# Side-chain replacements in a minibinder against a Chryseobacterium DUF7674 protein

The target was a DUF7674 domain-containing protein from Chryseobacterium, and the sequence used may represent a single domain of it.

Target sequence: MEKELILNLFNRIPDFKTKFDLDDDDPLFIVFGGLGTYIEELHNSKYKIVKYNIKSATIKNDQDILNIIFNYLSEIFNNDDQEIHNLINVSVWEVIPTLKHGYVIAKDFMSDLMYSEFLKNYPYENHKNDWDNENYYSEEELRRIFEPDSADL

The site comprised a loop running from target D21 to P27, helical surfaces bearing F29, I30, T37, E40, E94 and T98, and a further loop around D130.

Starting minibinder, 92 residues: MSDEEIVEKAIKILKKLLANFGIELTEEMEEKIYDAKPEIKRKGIKLFIGIVIAIGVEEALKNAGGDKKLKRRIENLNNEKIESLIEYIKKV

Predicted starting complex, target first:
Amino acid sequence: MEKELILNLFNRIPDFKTKFDLDDDDPLFIVFGGLGTYIEELHNSKYKIVKYNIKSATIKNDQDILNIIFNYLSEIFNNDDQEIHNLINVSVWEVIPTLKHGYVIAKDFMSDLMYSEFLKNYPYENHKNDWDNENYYSEEELRRIFEPDSADL
Amino acid sequence: MSDEEIVEKAIKILKKLLANFGIELTEEMEEKIYDAKPEIKRKGIKLFIGIVIAIGVEEALKNAGGDKKLKRRIENLNNEKIESLIEYIKKV
């Protein structure tokens, strides 16, 4: 049930509901779109992003919150529900290629199954220039993005 | 559900949608939505919601400029998402 999905999300990510002014009867894509925005804010905090000479706000425990978010997403993704997969793809994953370090975030925080699906829908080559200013991964980041899954080792 | 309640729910959900785009709902947008209230009786709730979304999309496109993230999120607002907004507004 969609309401149980949202309530579970609110319980797993304690400040999310209040921060984004969400209700448990809001459309799923609105709620999950808020999650995408939260991932962007956490990315910007983690990497101390400065855009248009404006520093991003610091979020305490940004990496821990990112882990919680992606663990939740991995759990619901494992249900092999195509509607949930589509929801995550069009509401959450759409943000990631536009982040300066988005593919590193995806590689580092997604399960192997999620990362594989994410790359099918947002191949790096097709989206490497989506970042608003310049899309620049270091050589180390590029190596990490294309590093084989742990199961392949 | 009264036409006023429909307008209030439309404003509420458009505000949340625009927040996903990083955009604040302006007083001008609220005024346009209220000005469209007669369309509920004339054209029905579904067409009214289409007008509300069009107001929001128009403003989002003005704010997008060269912002690829915002443009993609606008482009991803497909018919399925629009229908879920309609269902939200029609709920008691």

The binder approached this site mainly with helices 1, 4 and 5. Each mutant was built from the baseline, the best design up to that point, and compared with it. All structures and changes in binding came from computation, not from experiment.

## K69R

The replacement K69R, in binder helix 4, was predicted to be beneficial. The lysine had packed against target E40 and T98 and formed a salt bridge with E40, and the arginine did the same. Elsewhere, binder L85 gained a contact with target I30. Arginine spreads its charge over a broad, flat group that pairs well with carboxylates, which may have helped, although the unchanged partners left the cause uncertain. K69R entered the baseline.

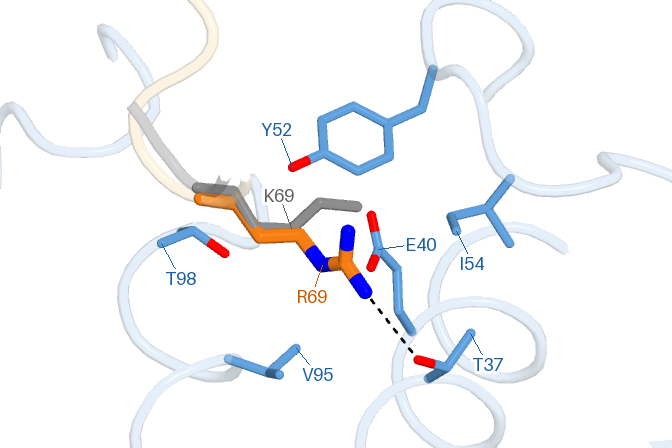
K69R near target E40 and T98, with the old side chain in gray, the new one in orange and target residues in blue. Each close-up shows one of several predicted models, with close polar atoms joined by dashes; the text follows the consensus of the predictions, so the two can differ.

## S84T

With S84T, in helix 5, predicted binding was weaker. The serine had only grazed target P27 and F29, whereas the threonine packed against both. Binder D67 also gained a salt bridge with target K51 and a backbone hydrogen bond to Y52, while binder Y88 lost its contact with target D26. The added contacts did not account for the decline. Threonine branches close to the backbone and is generally less suited to helices, which is one possible cost. S84 was retained.

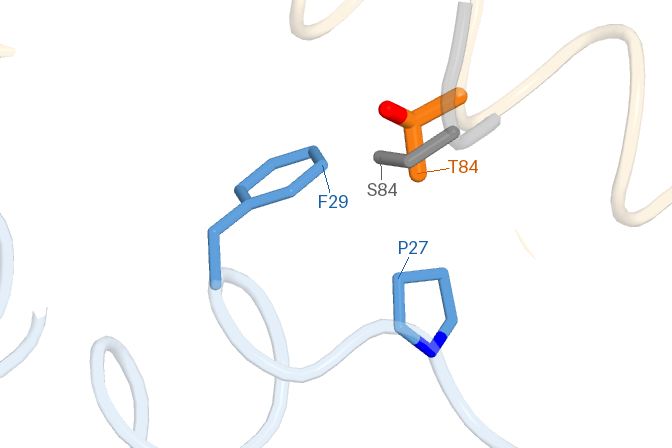
S84T beside target P27 and F29.

## I13M, K16F, R69K and L85V

Together, I13M, K16F, R69K and L85V were predicted to be strongly deleterious. The mutant could not be placed reliably on the target, so its contacts were unknown. In the baseline, binder K16 in helix 1 formed salt bridges with target D23 and D26, which phenylalanine cannot do. Binder I13 rested on target P27, and binder L85 on target F29 and I30, a surface that the shorter valine might not reach. R69K also undid the earlier gain. Any of these could have contributed, and none was kept.

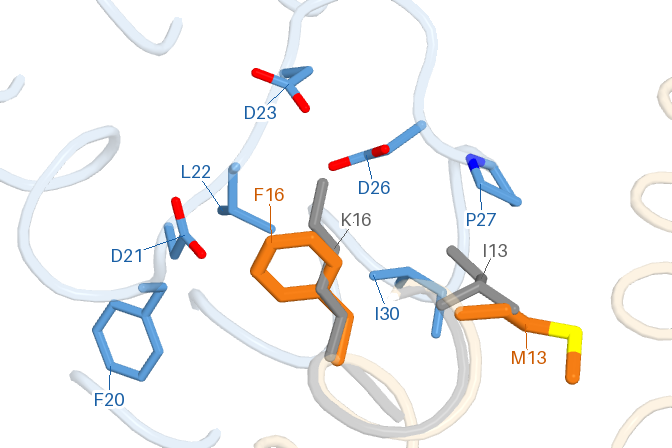
K16F and I13M, laid onto the baseline pose, near target D23, D26, P27 and I30.

## K16Q, R69E and R73N

Predicted binding was much weaker for the mutant combining K16Q, R69E and R73N. No dependable pose emerged. All three original side chains had paired with target carboxylates: K16 with D23 and D26, R69 with E40, and R73 with E94. Binder R73, in helix 4, had also hydrogen-bonded to target T37 and the backbone of G33 and S91. The replacements removed these positive charges and introduced a negative one at position 69, probably a poor match for so acidic a site. The baseline was unchanged.

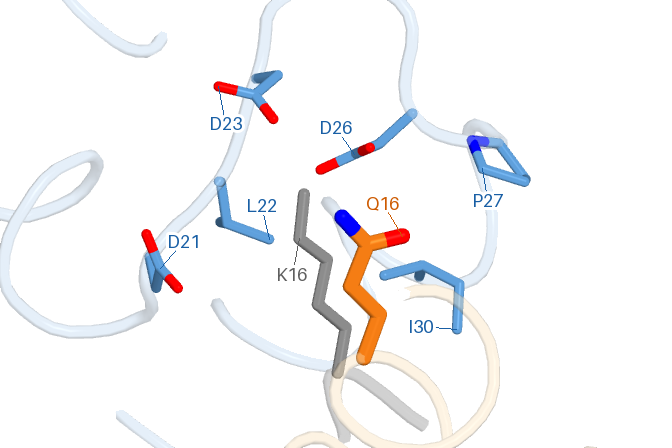
K16Q, superimposed on the baseline pose, near target D21, D23 and D26.

## L17F, K68S, R72H and R73M

The combination of L17F, K68S, R72H and R73M was predicted to be highly deleterious. In helix 1, L17 had packed against target F29 and I30, but the phenylalanine touched only I30, and binder L85 lost its own contact with I30. In helix 4, K68S exchanged a hydrogen bond to the backbone of target N129 and packing on D130 for a hydrogen bond to the D130 backbone.

Binder R72 and R73 gave up their hydrogen bonds and their salt bridges to target D130 and E94, respectively, and the histidine and methionine merely lay against E94. A new salt bridge between binder D67 and target K51 evidently did not compensate. Lost charge pairing and poorer nonpolar packing were both plausible causes, and the mutant was discarded.

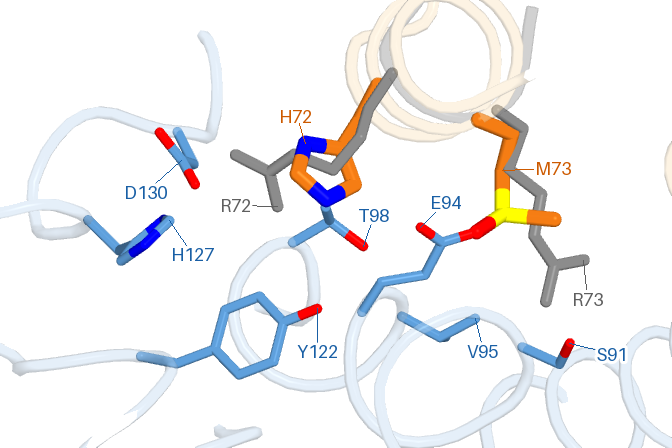
R72H and R73M near target E94, H127 and D130.

## K91R

K91R, in the binder's C-terminal loop, was predicted to be neutral. Both lysine and arginine hydrogen-bonded to the backbone of target D25, so either long, basic side chain appeared adequate here. Binder R69 also came close to the like-charged target K51. The baseline kept K91.

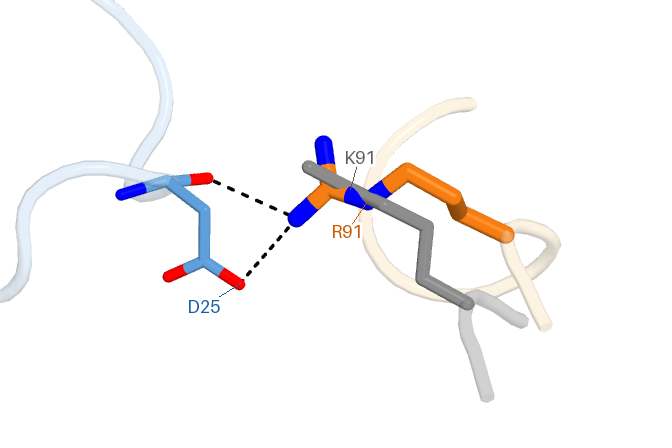
K91R beside target D25.

## L17H, D67E, N76E and Y88D

For L17H, D67E, N76E and Y88D together, predicted binding was far weaker. The bound arrangement was too uncertain to interpret. Binder L17 had covered target F29 and I30, which would suit a polar histidine less well, and D67E lengthened a loop residue that had hydrogen-bonded to target Y52. Binder N76 had hydrogen-bonded to target E94, and binder Y88 had packed on target D26 and P27. Making both acidic probably set negative charges against one another. The effects could not be separated, and all four replacements were dropped.

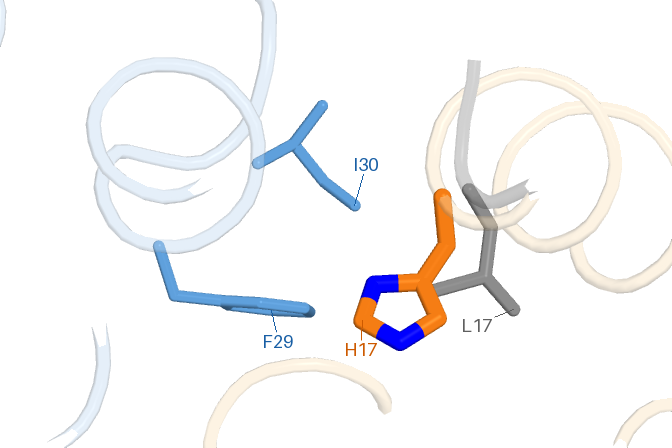
L17H near target F29 and I30.

## L70T

Predicted binding was essentially unchanged by L70T. Although this position lay in helix 4 next to binder R69, neither leucine nor threonine made a persistent contact with the target, consistent with the lack of effect. L70 remained in the baseline.

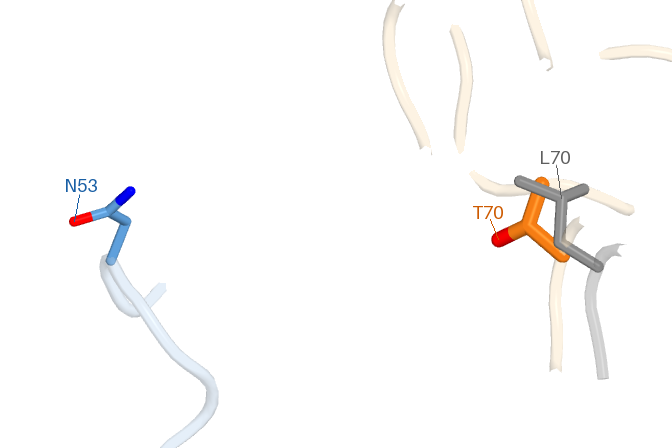
L70T with target N53 nearby.

## N20L, G22Q and K91R

The set N20L, G22Q and K91R was predicted to be beneficial. In helix 1, N20 had hydrogen-bonded to the backbone of target I30. The leucine packed against I30 instead, preserving the contact with target G33 and the backbone hydrogen bond to T37. In the following loop, G22 had scarcely reached target N53 and I54, whereas the glutamine packed on T37 and I54 and hydrogen-bonded to E41. Binder R91 only brushed target D25.

Because K91R alone had been neutral, the gain probably came from wider nonpolar coverage at position 20, the added side chain at position 22, or both. All three were carried forward. In this new baseline, binder R73 paired with target E40, binder R69 packed on target T98 and W131, and both arginines lay near target K51.

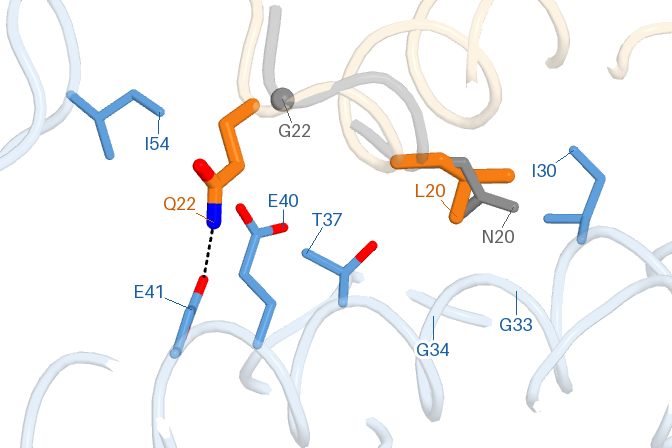
N20L and G22Q near target I30, G33, T37, E41 and I54.

## K16L, A19V, R69K and R72E

A mutant carrying K16L, A19V, R69K and R72E had weaker predicted binding. Its pose shifted. Binder L16 packed against target D26, P27 and I30, but the salt bridges to D23 and D26 were gone. Binder V19 reached target F20 and made a backbone hydrogen bond to T37, which the alanine had hardly touched. Binder K69 kept the packing on target T98 and W131, while R72E turned a marginal contact with target D130 into no lasting one.

New polar contacts joined binder K12, Q22 and R73 to target D26, E40 and T98, respectively. However, binder I13 and L17 lost their hold on target P27, F29 and I30. The new contacts seemingly did not repay the loss of this packing and of positive charge, and the baseline stood.

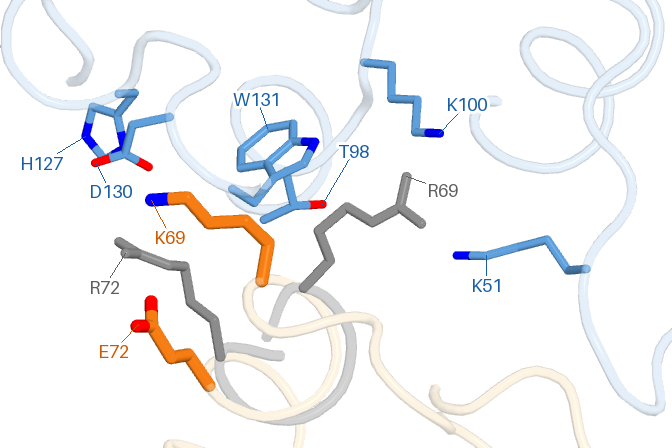
R69K and R72E near target K51, T98, D130 and W131.

## L61E

In helix 3, L61E was predicted to be neutral. Neither side chain engaged the target consistently, which may explain why even a switch from nonpolar to charged mattered little. The replacement was not adopted at this step.

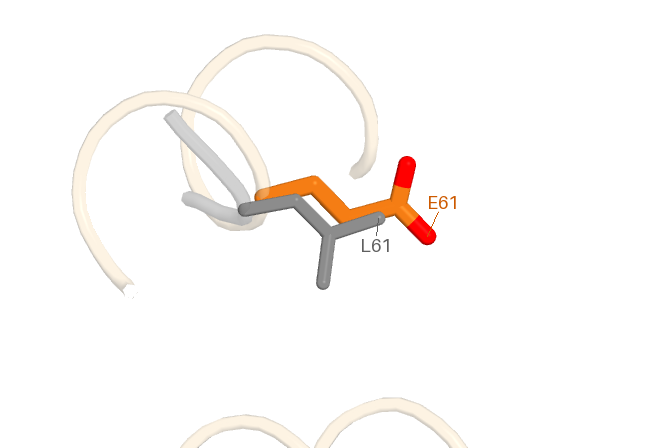
L61E, with no target residue close enough to be drawn.

## R69Q, R73Y, L85Y and Y88I

Introducing R69Q, R73Y, L85Y and Y88I was predicted to be strongly deleterious. No trustworthy complex was obtained. Removing the arginines would have relieved their proximity to target K51, but it also eliminated the salt bridge from binder R73 to target E40 and altered the side chains lying on target V95, T98 and W131. In helix 5, L85Y put a larger, partly polar group where leucine had met target F29 and I30, and Y88I removed the ring that rested on target P27. Either helix could have been responsible, and the mutant was set aside.

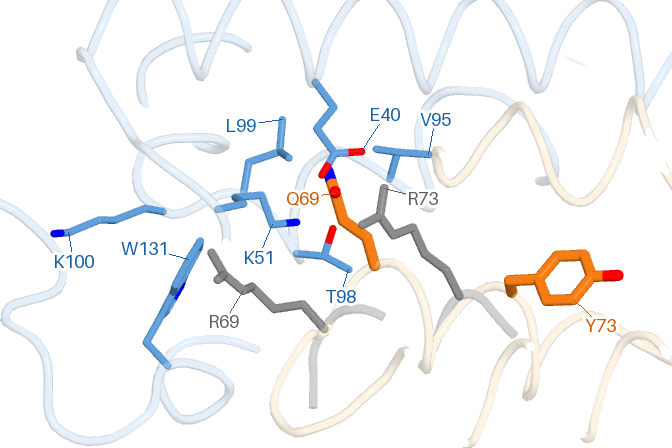
R69Q and R73Y, placed in the baseline pose, near target E40, K51, T98 and W131.

## K16H, Q22M and R69S

With K16H, Q22M and R69S, predicted binding became much weaker. The mutant's position on the target was unresolved. Histidine, shorter and mostly uncharged, was unlikely to maintain the salt bridges from binder K16 to target D23 and D26. Methionine could not reproduce the hydrogen bond from binder Q22 to target E41, and serine was probably too short to cover target T98 and W131 as R69 had. These remained inferences about a combined change, which was not retained.

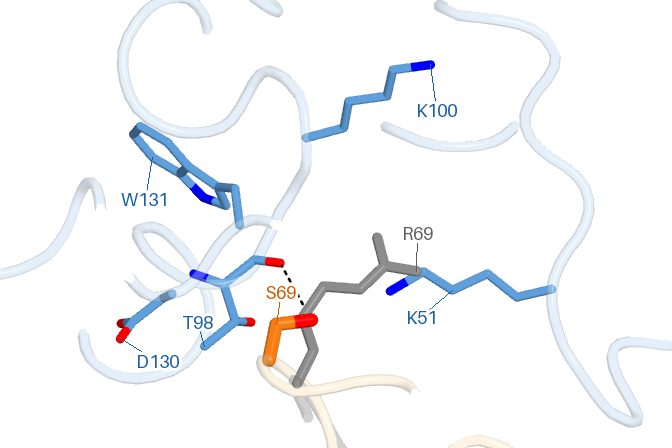
R69S near target K51, T98, D130 and W131.

## L17F, K37M, R73N and K81F

L17F, K37M, R73N and K81F were jointly predicted to be highly deleterious. They yielded no convincing binding mode. Binder K81, in helix 5, had packed against target F29 and V90, hydrogen-bonded to the V90 backbone and formed a salt bridge with E94. Phenylalanine could offer packing but neither polar interaction. R73N removed the charge paired with target E40, and L17F enlarged a side chain resting on target F29 and I30. Binder K37, in helix 2, had no regular target contact and seemed the least likely cause. The baseline was kept.

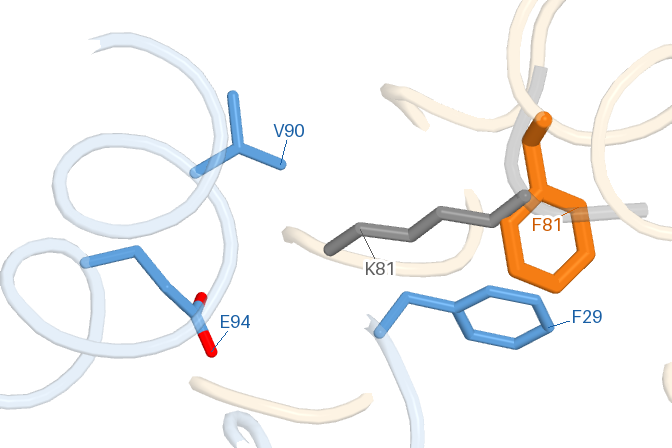
K81F near target F29, V90 and E94.

## K46E, A60L, L61E and E75K

The replacements K46E, A60L and L61E in helix 3, with E75K in helix 4, were predicted to be beneficial. None of these positions held a steady contact with the target before or after. Elsewhere, binder R91 gained a salt bridge with target D25, and binder L77 lost contact with target F29. The contacts offered no clear explanation, though an indirect effect on helix packing or charge distribution was possible. L61E alone had been neutral, and the other three were not tested singly. All four were adopted.

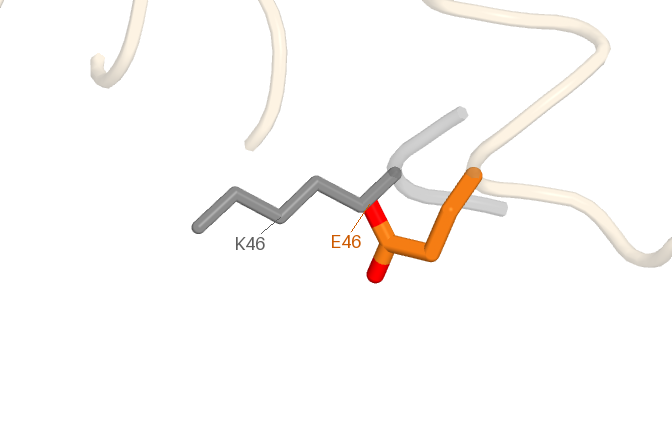
K46E, which has no target residue near enough to be shown.

## The resulting design and the target's preferences

The best design overall carried N20L, G22Q, K46E, A60L, L61E, K69R, E75K and K91R. Its predicted binding was much stronger than that of the starting design, and its interface was modelled with confidence.

Final sequence: MSDEEIVEKAIKILKKLLALFQIELTEEMEEKIYDAKPEIKRKGIELFIGIVIAIGVEELEKNAGGDKRLKRRIKNLNNEKIESLIEYIKRV

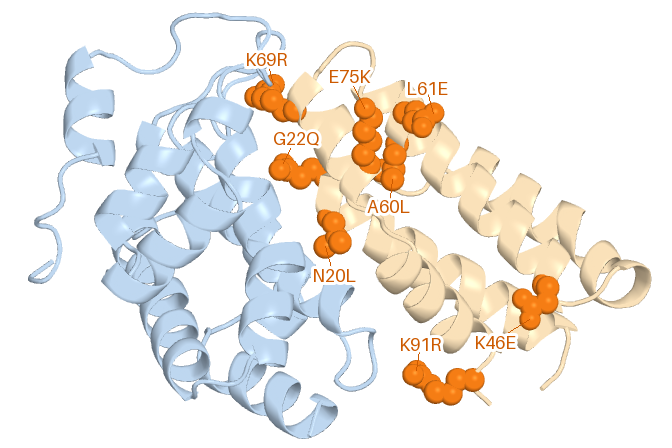
The final complex, with the target in pale blue, the binder in pale orange and side chains that differ from the start as orange spheres.

The predictions favored nonpolar packing surrounded by long, basic side chains. At the nonpolar patch, binder I13 and Y88 rested on target P27, binder L17 and L85 covered target F29 and I30, and binder L20 extended the packing to G33. Around it, binder K12, K16 and R91 paired with the acidic loop containing target D23, D25 and D26, while binder R72, R73 and K81 paired with target D130, E40 and E94, respectively. Arginine was preferred to lysine at binder position 69, ultimately lying on target T98, D130 and W131. Neutral amides at binder positions 22 and 76 supplied hydrogen bonds to target E40 and E94.

The predictions disfavored mutants that removed the charge at binder positions 16, 69, 72, 73 or 81, put acids opposite target carboxylates, or replaced L17, L85 or Y88. Those replacements were all made in combination, so their individual costs remained uncertain. Serine was favored over threonine at binder position 84, a reminder that additional contact did not always mean stronger predicted binding.